Minibinder design against a tetratricopeptide repeat protein from Pseudomonadota

Target sequence: MQPPDKGDVQLLIQVGFLAAGRGDVAAALRIFEALAVLRPEQAFAFVGLGSALMNAGRAGEAVQRLQAVSLPPGAEADMLDSFKALALQLAGRHSESRSLLRQLVLRAGSVARSPGARLAARLLGEASDKPPIPAGAAPWRPAPRAVPFS

Starting binder, 73 residues: MKKIKKIAMRALIPVAIGLIKNLKDEESILAVMEFFMYLFSPINDDDDDDDVKELQKEFKKELKKQAKKILKK

Structure prediction before any mutation:
């Protein structure tokens, strides 16, 4: 009954991606569904869930599961929406994918706003300058002291 | 959380490869690879862990190698 803390969530993420990487779709889905309940405001559970389904050739299901999710505006929503657009692309729904990607890029206003905005711009085929080099920070240090890219 | 970052990175490579194998253009493949680097970063706090930095570089290099193999076919 206790809600899991940050360490428990990270362990579940680890196990979920291990299952997805092994092709164990049933295990991956159970884990990422639990993570989606525990941290509904964070995109990683939905990214993991969608990845497991897409790797199993079930991109249409990935779209359905990701479309059911709504996150407040920000980097997490950008991450979710860009991945949703990727799932749409792999499901063969290219017009829907491009529409979502355009909306995301317009909403973000800048490729550097978030990783999701950057992914979206690149998936559109907008070679908007080149892979962004953060103005003073590496992409793997997004919050503590870097430029405000999300 | 070093073990989580290391294990997550190792698991992310086959997941990313599975996604990119169905992509047909290099730009989309590179975009997805880069996105997974960001996904790894927000999940883990890697502000001073040299092991994590080395793993991130190895991850990037390995994904680029695999992407080139896919594009050559």

The site is a largely helical surface of the target, which may be one domain of a larger protein. In the starting design, binder helix 1 lies along target Gln14, Phe17, Leu18, Ala20 and Gly21 and continues to Ser51, Met54 and Asn55. Binder helix 2 covers a hydrophobic patch that includes target Phe44, Val47, Met79, Phe83 and Leu119, with Arg118 and Arg122 at its edge. Every structure and outcome here comes from a model: plausible, but not checked by experiment.

Each trial mutates the best design so far, called the reference, and is compared with it. Mutations always refer to the binder.

Trial 1. L30M changes a helix 2 leucine that only grazes target Arg122. Predicted affinity is about the same, and the reference stays. Methionine makes the same faint contact, so this position on the rim probably has little reason to prefer one of these similarly sized hydrophobic side chains.

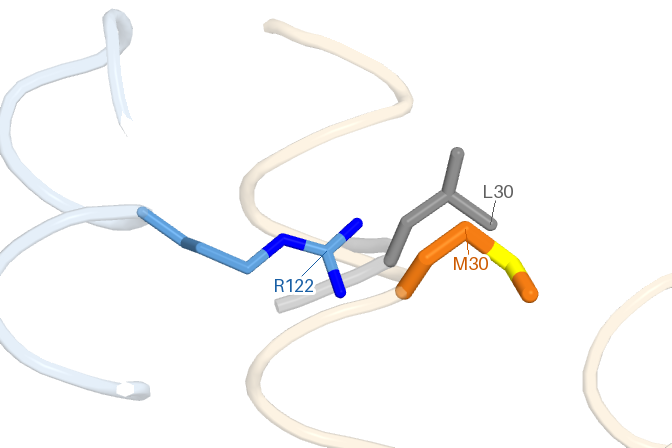
L30M beside target Arg122, with the old side chain in gray, the new one in orange and the target in blue. Throughout, dashed lines are the polar contacts of just the one model drawn; some don't hold up in repeat predictions, and the text doesn't count them.

Trial 2. N22S+L39I alters both interface helices. Binder Asn22 brushes target Leu90, while binder Leu39 packs against target Phe44 and Val47. The pair ranks worse and is dropped. The model finds no reliable pose, so the new contacts are unknown. Isoleucine branches next to the backbone and may fit the hydrophobic patch less well than leucine, but the serine could also be responsible.

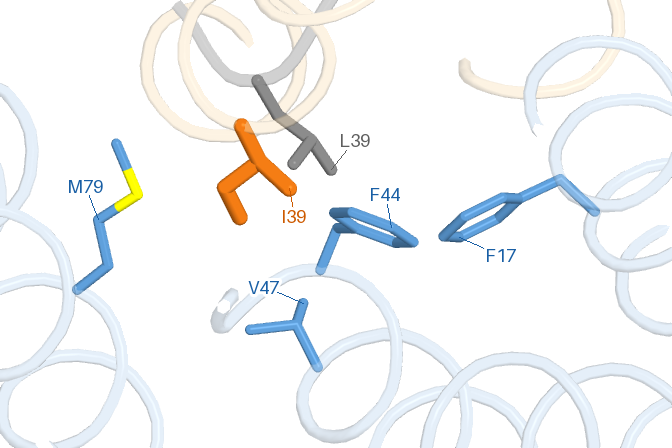
L39I with target Phe17, Phe44, Val47 and Met79.

Trial 3. Q56R replaces a helix 3 glutamine that has no lasting contact with the target. By the model, the variant is less likely to bind, and Gln56 stays. The complex has no dependable pose. The mutation adds length and positive charge away from the main interface, and the contacts do not explain its cost.

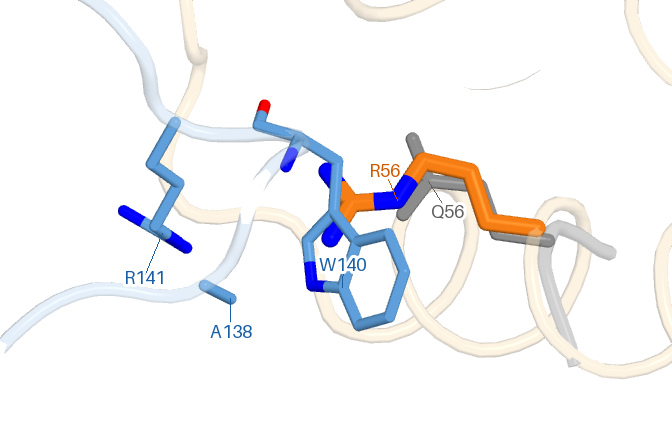
Q56R laid onto the reference pose, with target Ala138, Trp140 and Arg141.

Trial 4. V15L acts on helix 1, where binder Val15 rests on target Ala20 and hydrogen bonds through its backbone to target Asn55. The calculation disfavors the mutation, which is not kept. The binder can no longer be placed with confidence. One possible reason is that leucine's forked, nonpolar tip is a poor match for a spot bordered by the polar target residues Ser51 and Asn55.

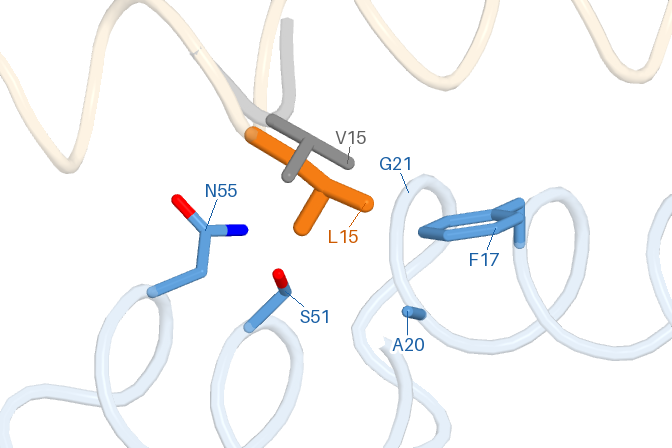
V15L with target Phe17, Ala20, Gly21, Ser51 and Asn55.

Trial 5. G18Y+K60D combines a change at binder Gly18, which lightly touches target Asn55 from helix 1, with a charge reversal at Lys60, a helix 3 residue with no steady target contact. The variant underperforms in silico and is set aside. Its pose is uncertain. A large ring in place of glycine may crowd the approach of helix 1, although an effect of the new aspartate cannot be excluded.

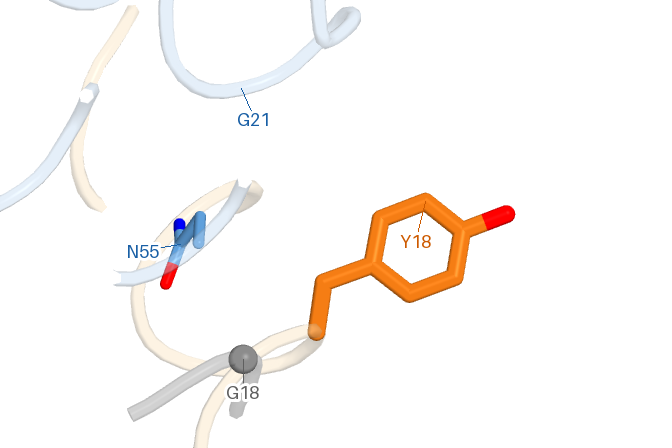
G18Y laid onto the reference pose, with target Gly21 and Asn55.

Trial 6. L12V+E34Q changes binder Leu12, which packs on target Phe17, and binder Glu34, which forms salt bridges with target Arg118 and Arg122. Predicted affinity is lower, so the reference is unchanged. No trustworthy pose emerges. Valine has less reach toward the aromatic ring, and glutamine keeps the shape of glutamate without its charge. Either loss could account for the result.

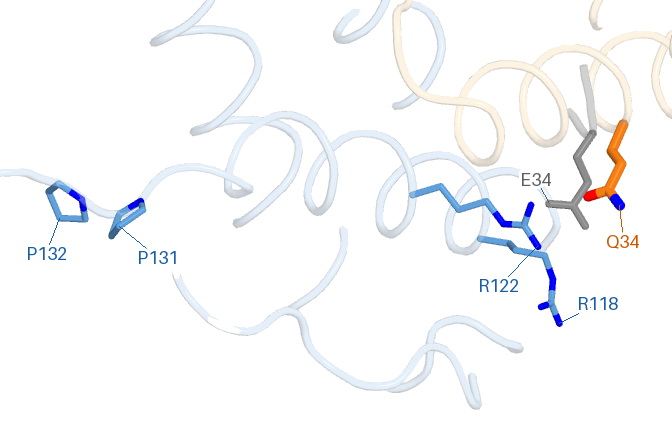
E34Q with target Arg118, Arg122, Pro131 and Pro132.

Trial 7. I4M sits near the start of helix 1, where isoleucine skims target Gln10, Leu11 and Gln14. The calculation finds little to choose between the two designs, and Ile4 stays. The longer, flexible methionine does pack on target Leu11, but a closer contact at this end of the interface appears to add little.

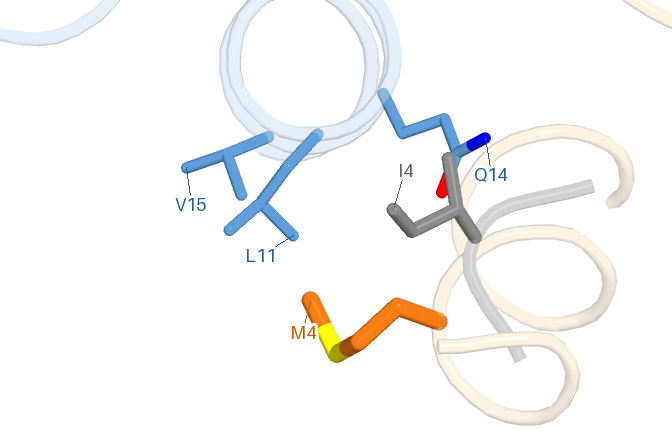
I4M with target Leu11, Gln14 and Val15, the old binder laid onto the new pose.

Trial 8. E34N changes only the helix 2 glutamate that pairs with target Arg118 and Arg122. It ranks worse and is discarded. Again the model cannot settle on a pose. Asparagine is both shorter and neutral, so it cannot form the salt bridges. Together with trial 6, this suggests that the target's arginines favor an acidic partner here, though charge and reach are not separated.

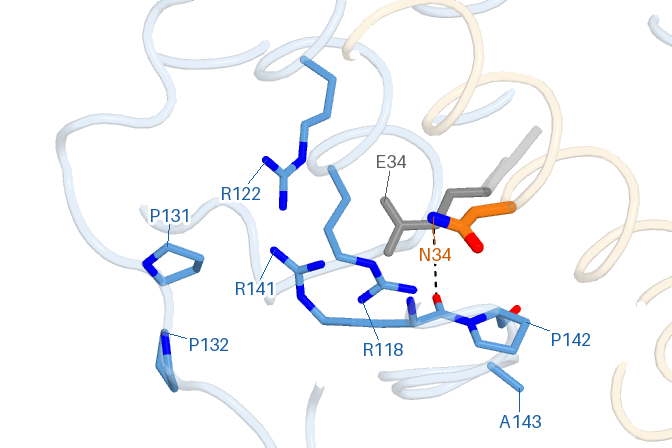
E34N with target Arg118, Arg122 and nearby residues including Pro131 and Arg141.

Trial 9. A11G+A31G removes a methyl group from each interface helix. Binder Ala11 packs on target Phe17 and Leu18, and binder Ala31 on target Arg122. Predicted affinity is higher, and the double mutant becomes the reference. The pose shifts, leaving Gly11 in light contact with target Phe17, Leu18 and Gly21, and Gly31 with target Leu119 and Arg122. Binder Val32 comes off target Leu86, and binder Leu39 off target Phe44. Glycine usually destabilizes a helix, and these thinner contacts do not explain the gain. The extra room may let the helices seat differently, but neither mutation is tested alone.

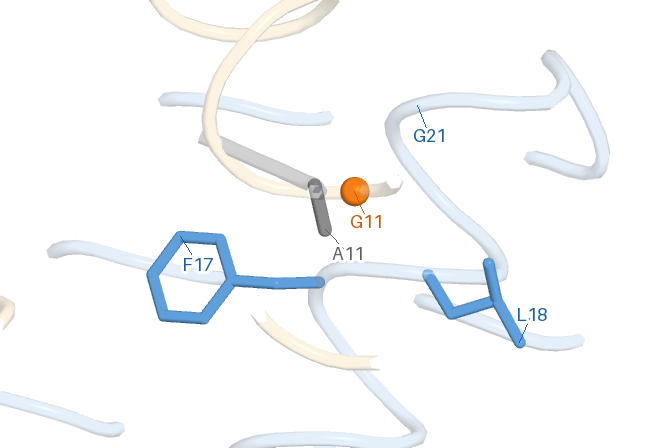
A11G with target Phe17, Leu18 and Gly21.

Trial 10. N44M is at the end of helix 2, where asparagine just reaches target Gln10. This variant outperforms the reference in silico and replaces it. Methionine touches target Gln10 and Gln14 only lightly. Elsewhere, binder Ile43 gains packing on target Phe17, and the salt bridge from binder Glu34 to target Arg118 is re-established. The benefit may therefore be indirect: methionine suits a helix better than asparagine and could help position its neighbors.

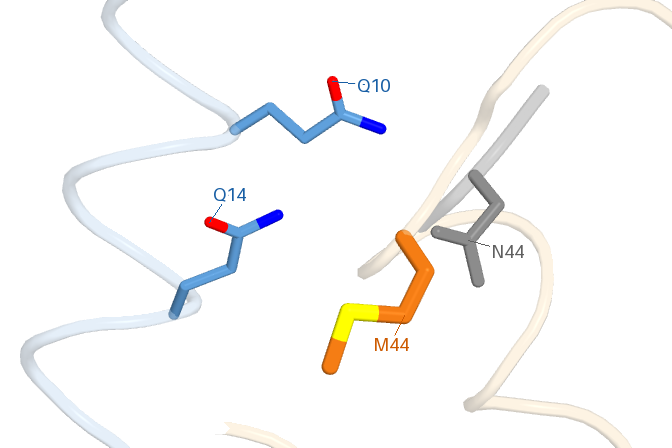
N44M with target Gln10 and Gln14.

Trial 11. D46N neutralizes an aspartate in the acidic loop after helix 2, one that makes no consistent contact with the target. The model rates the variant more likely to bind, and it is carried forward. Asn46 makes a glancing contact with target Gln10, which seems too little to explain the result. Removing one charge from a run of aspartates may ease repulsion within the loop.

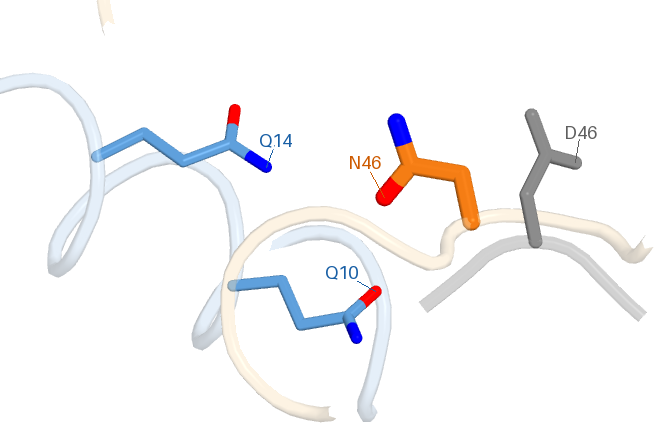
D46N with target Gln10 and Gln14.

Trial 12. I7T+S28D changes binder Ile7, which packs on target Gln14, and binder Ser28, which sits loosely against target Gln89, Arg122 and Leu123. Predicted affinity is far lower, and neither mutation is kept. Thr7 packs on target Leu18 instead, while binder Ala8 takes up contact with target Gln14. Asp28 hydrogen bonds to target Gln89 and packs on Leu123. These added contacts do not account for the drop. Placing a charge against a leucine may be costly, as may giving up the hydrophobic bulk of isoleucine.

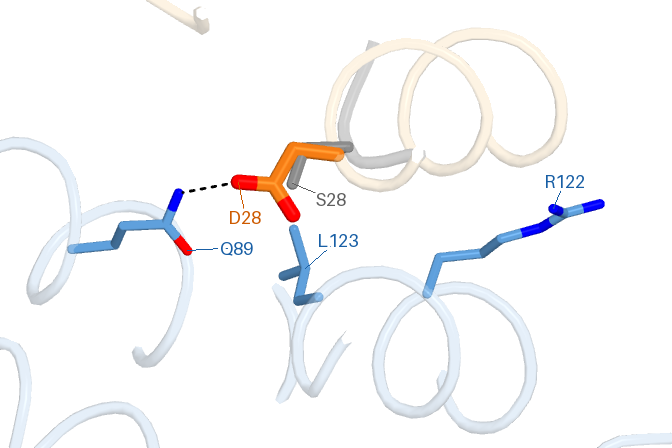
S28D with target Gln89, Arg122 and Leu123.

Trial 13. P14N+V15Q changes neighbors in the middle of helix 1. Binder Pro14 rests on target Gly21, and binder Val15 packs on target Phe17 and Ala20, with a backbone hydrogen bond to Asn55. The calculation favors the pair, which becomes the new reference. Asn14 still packs on target Gly21. Gln15 retains the valine's contacts and adds hydrogen bonds to target Ser51, Asn55 and the backbone of Ala52. As the pose shifts, binder Ile4 meets target Leu11, binder Asn22 meets target Leu90, and binder Ala8 replaces Ile7 against target Gln14. Glutamine's amide plausibly satisfies polar groups that leucine could not in trial 4. Removing proline may also relax the helix, so the credit cannot be divided.

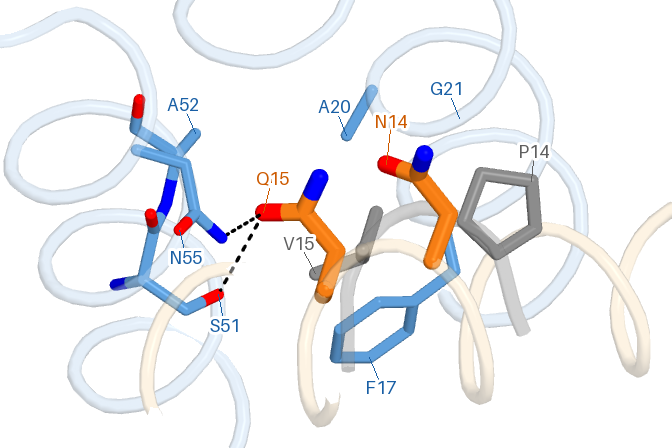
V15Q and P14N with target Phe17, Ala20, Gly21, Ser51, Ala52 and Asn55.

Trial 14. G18F+Y38H alters binder Gly18, in faint contact with target Asn55, and binder Tyr38, which lies on target Pro115. The variant ranks far worse and is dropped. Phe18 packs on target Met54 and Asn55, His38 stays on target Pro115, and binder Glu27 gains contact with target Arg122. However, binder Gln15 and Leu19 lose their backbone hydrogen bonds to target Asn55, and binder Asn14 leaves target Gly21. The ring at position 18 probably wedges helix 1 away, in line with trial 5, though both trials include a second mutation.

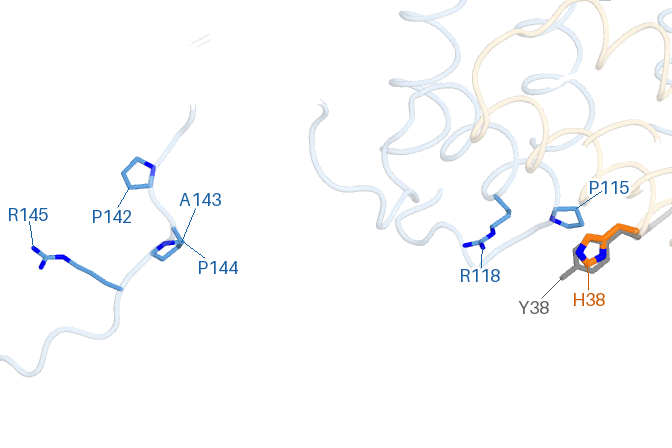
Y38H with target Pro115, Arg118 and nearby residues including Pro142 and Arg145.

Trial 15. F35W enlarges the helix 2 ring that sits among target Val47, Met79, Phe83, Pro115 and Leu119. By the model, the binder is much less likely to bind, so Phe35 stays. Tryptophan keeps those contacts and adds a hydrogen bond to target Ser82, while binder Val32 regains target Leu86. On helix 1, though, binder Asn14 loses target Gly21, and binder Leu19 loses both its packing and its backbone hydrogen bond with target Asn55. The bigger ring seems to fit its pocket only by displacing the other helix.

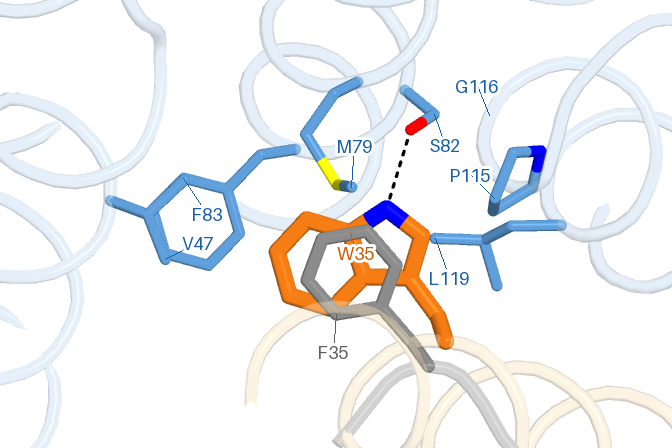
F35W with target Val47, Met79, Ser82, Phe83, Pro115 and Leu119.

Trial 16. I43A+D47E shortens binder Ile43, which packs on target Ile13, Phe17 and Phe44 and has a backbone hydrogen bond to Gln14, and lengthens binder Asp47, a loop residue with no stable target contact. The variant underperforms in silico and is not adopted. Ala43 keeps the hydrogen bond but none of the packing, Glu47 still finds no partner, and binder Asn14 loses target Gly21. The vacated hydrophobic patch is the likelier cause, although I43A is not tested alone.

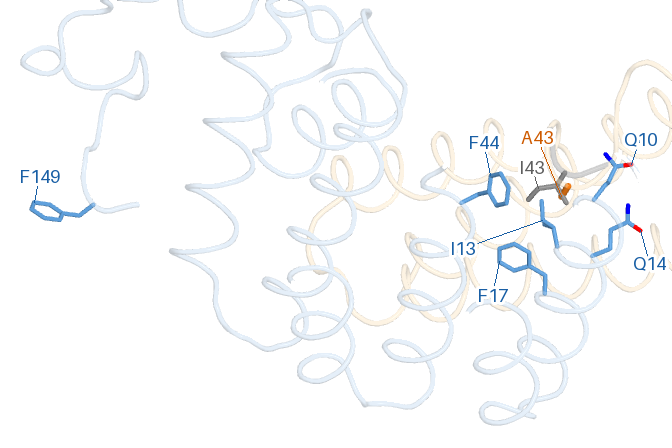
I43A with target Gln10, Ile13, Gln14, Phe17, Phe44 and Phe149.

The best design overall comes from trial 13 and carries A11G+P14N+V15Q+A31G+N44M+D46N. It ranks far better than the starting design, and its predicted interface is confident.

Final sequence: MKKIKKIAMRGLINQAIGLIKNLKDEESILGVMEFFMYLFSPIMDNDDDDDVKELQKEFKKELKKQAKKILKK

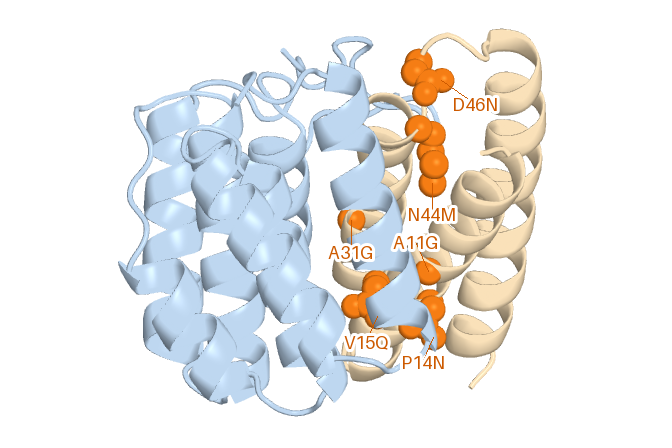
The final complex, with the target in pale blue, the binder in pale orange and the side chains that differ from the start as orange spheres.

Against this target, the predictions favor a hydrophobic core of closely matched size. Binder Phe35 fills the pocket around target Val47, Met79, Phe83 and Leu119. Binder Leu19 covers target Met54 and Phe83, and binder Leu12, Leu39 and Ile43 cover the patch formed by target Ile13, Phe17 and Phe44. Around this core, the favored polar partners are a glutamate at binder position 34 for target Arg118 and Arg122, and a glutamine at 15, introduced with Asn14, for target Ser51, Ala52 and Asn55. Glycines at binder positions 11 and 31 are favored as a pair, as are methionine at 44 and neutral asparagine at 46 individually.

The calculation disfavors tryptophan at binder position 35, leucine at 15, a neutral amide at 34 and, for unclear reasons, arginine at 56. On weaker evidence from paired mutations, it also argues against a ring at 18, alanine at 43, and threonine at 7 combined with aspartate at 28. Methionine at rim positions 4 and 30 makes little difference. A new contact appears to be a poor trade when it pulls binder helix 1 away from target Gly21 and Asn55.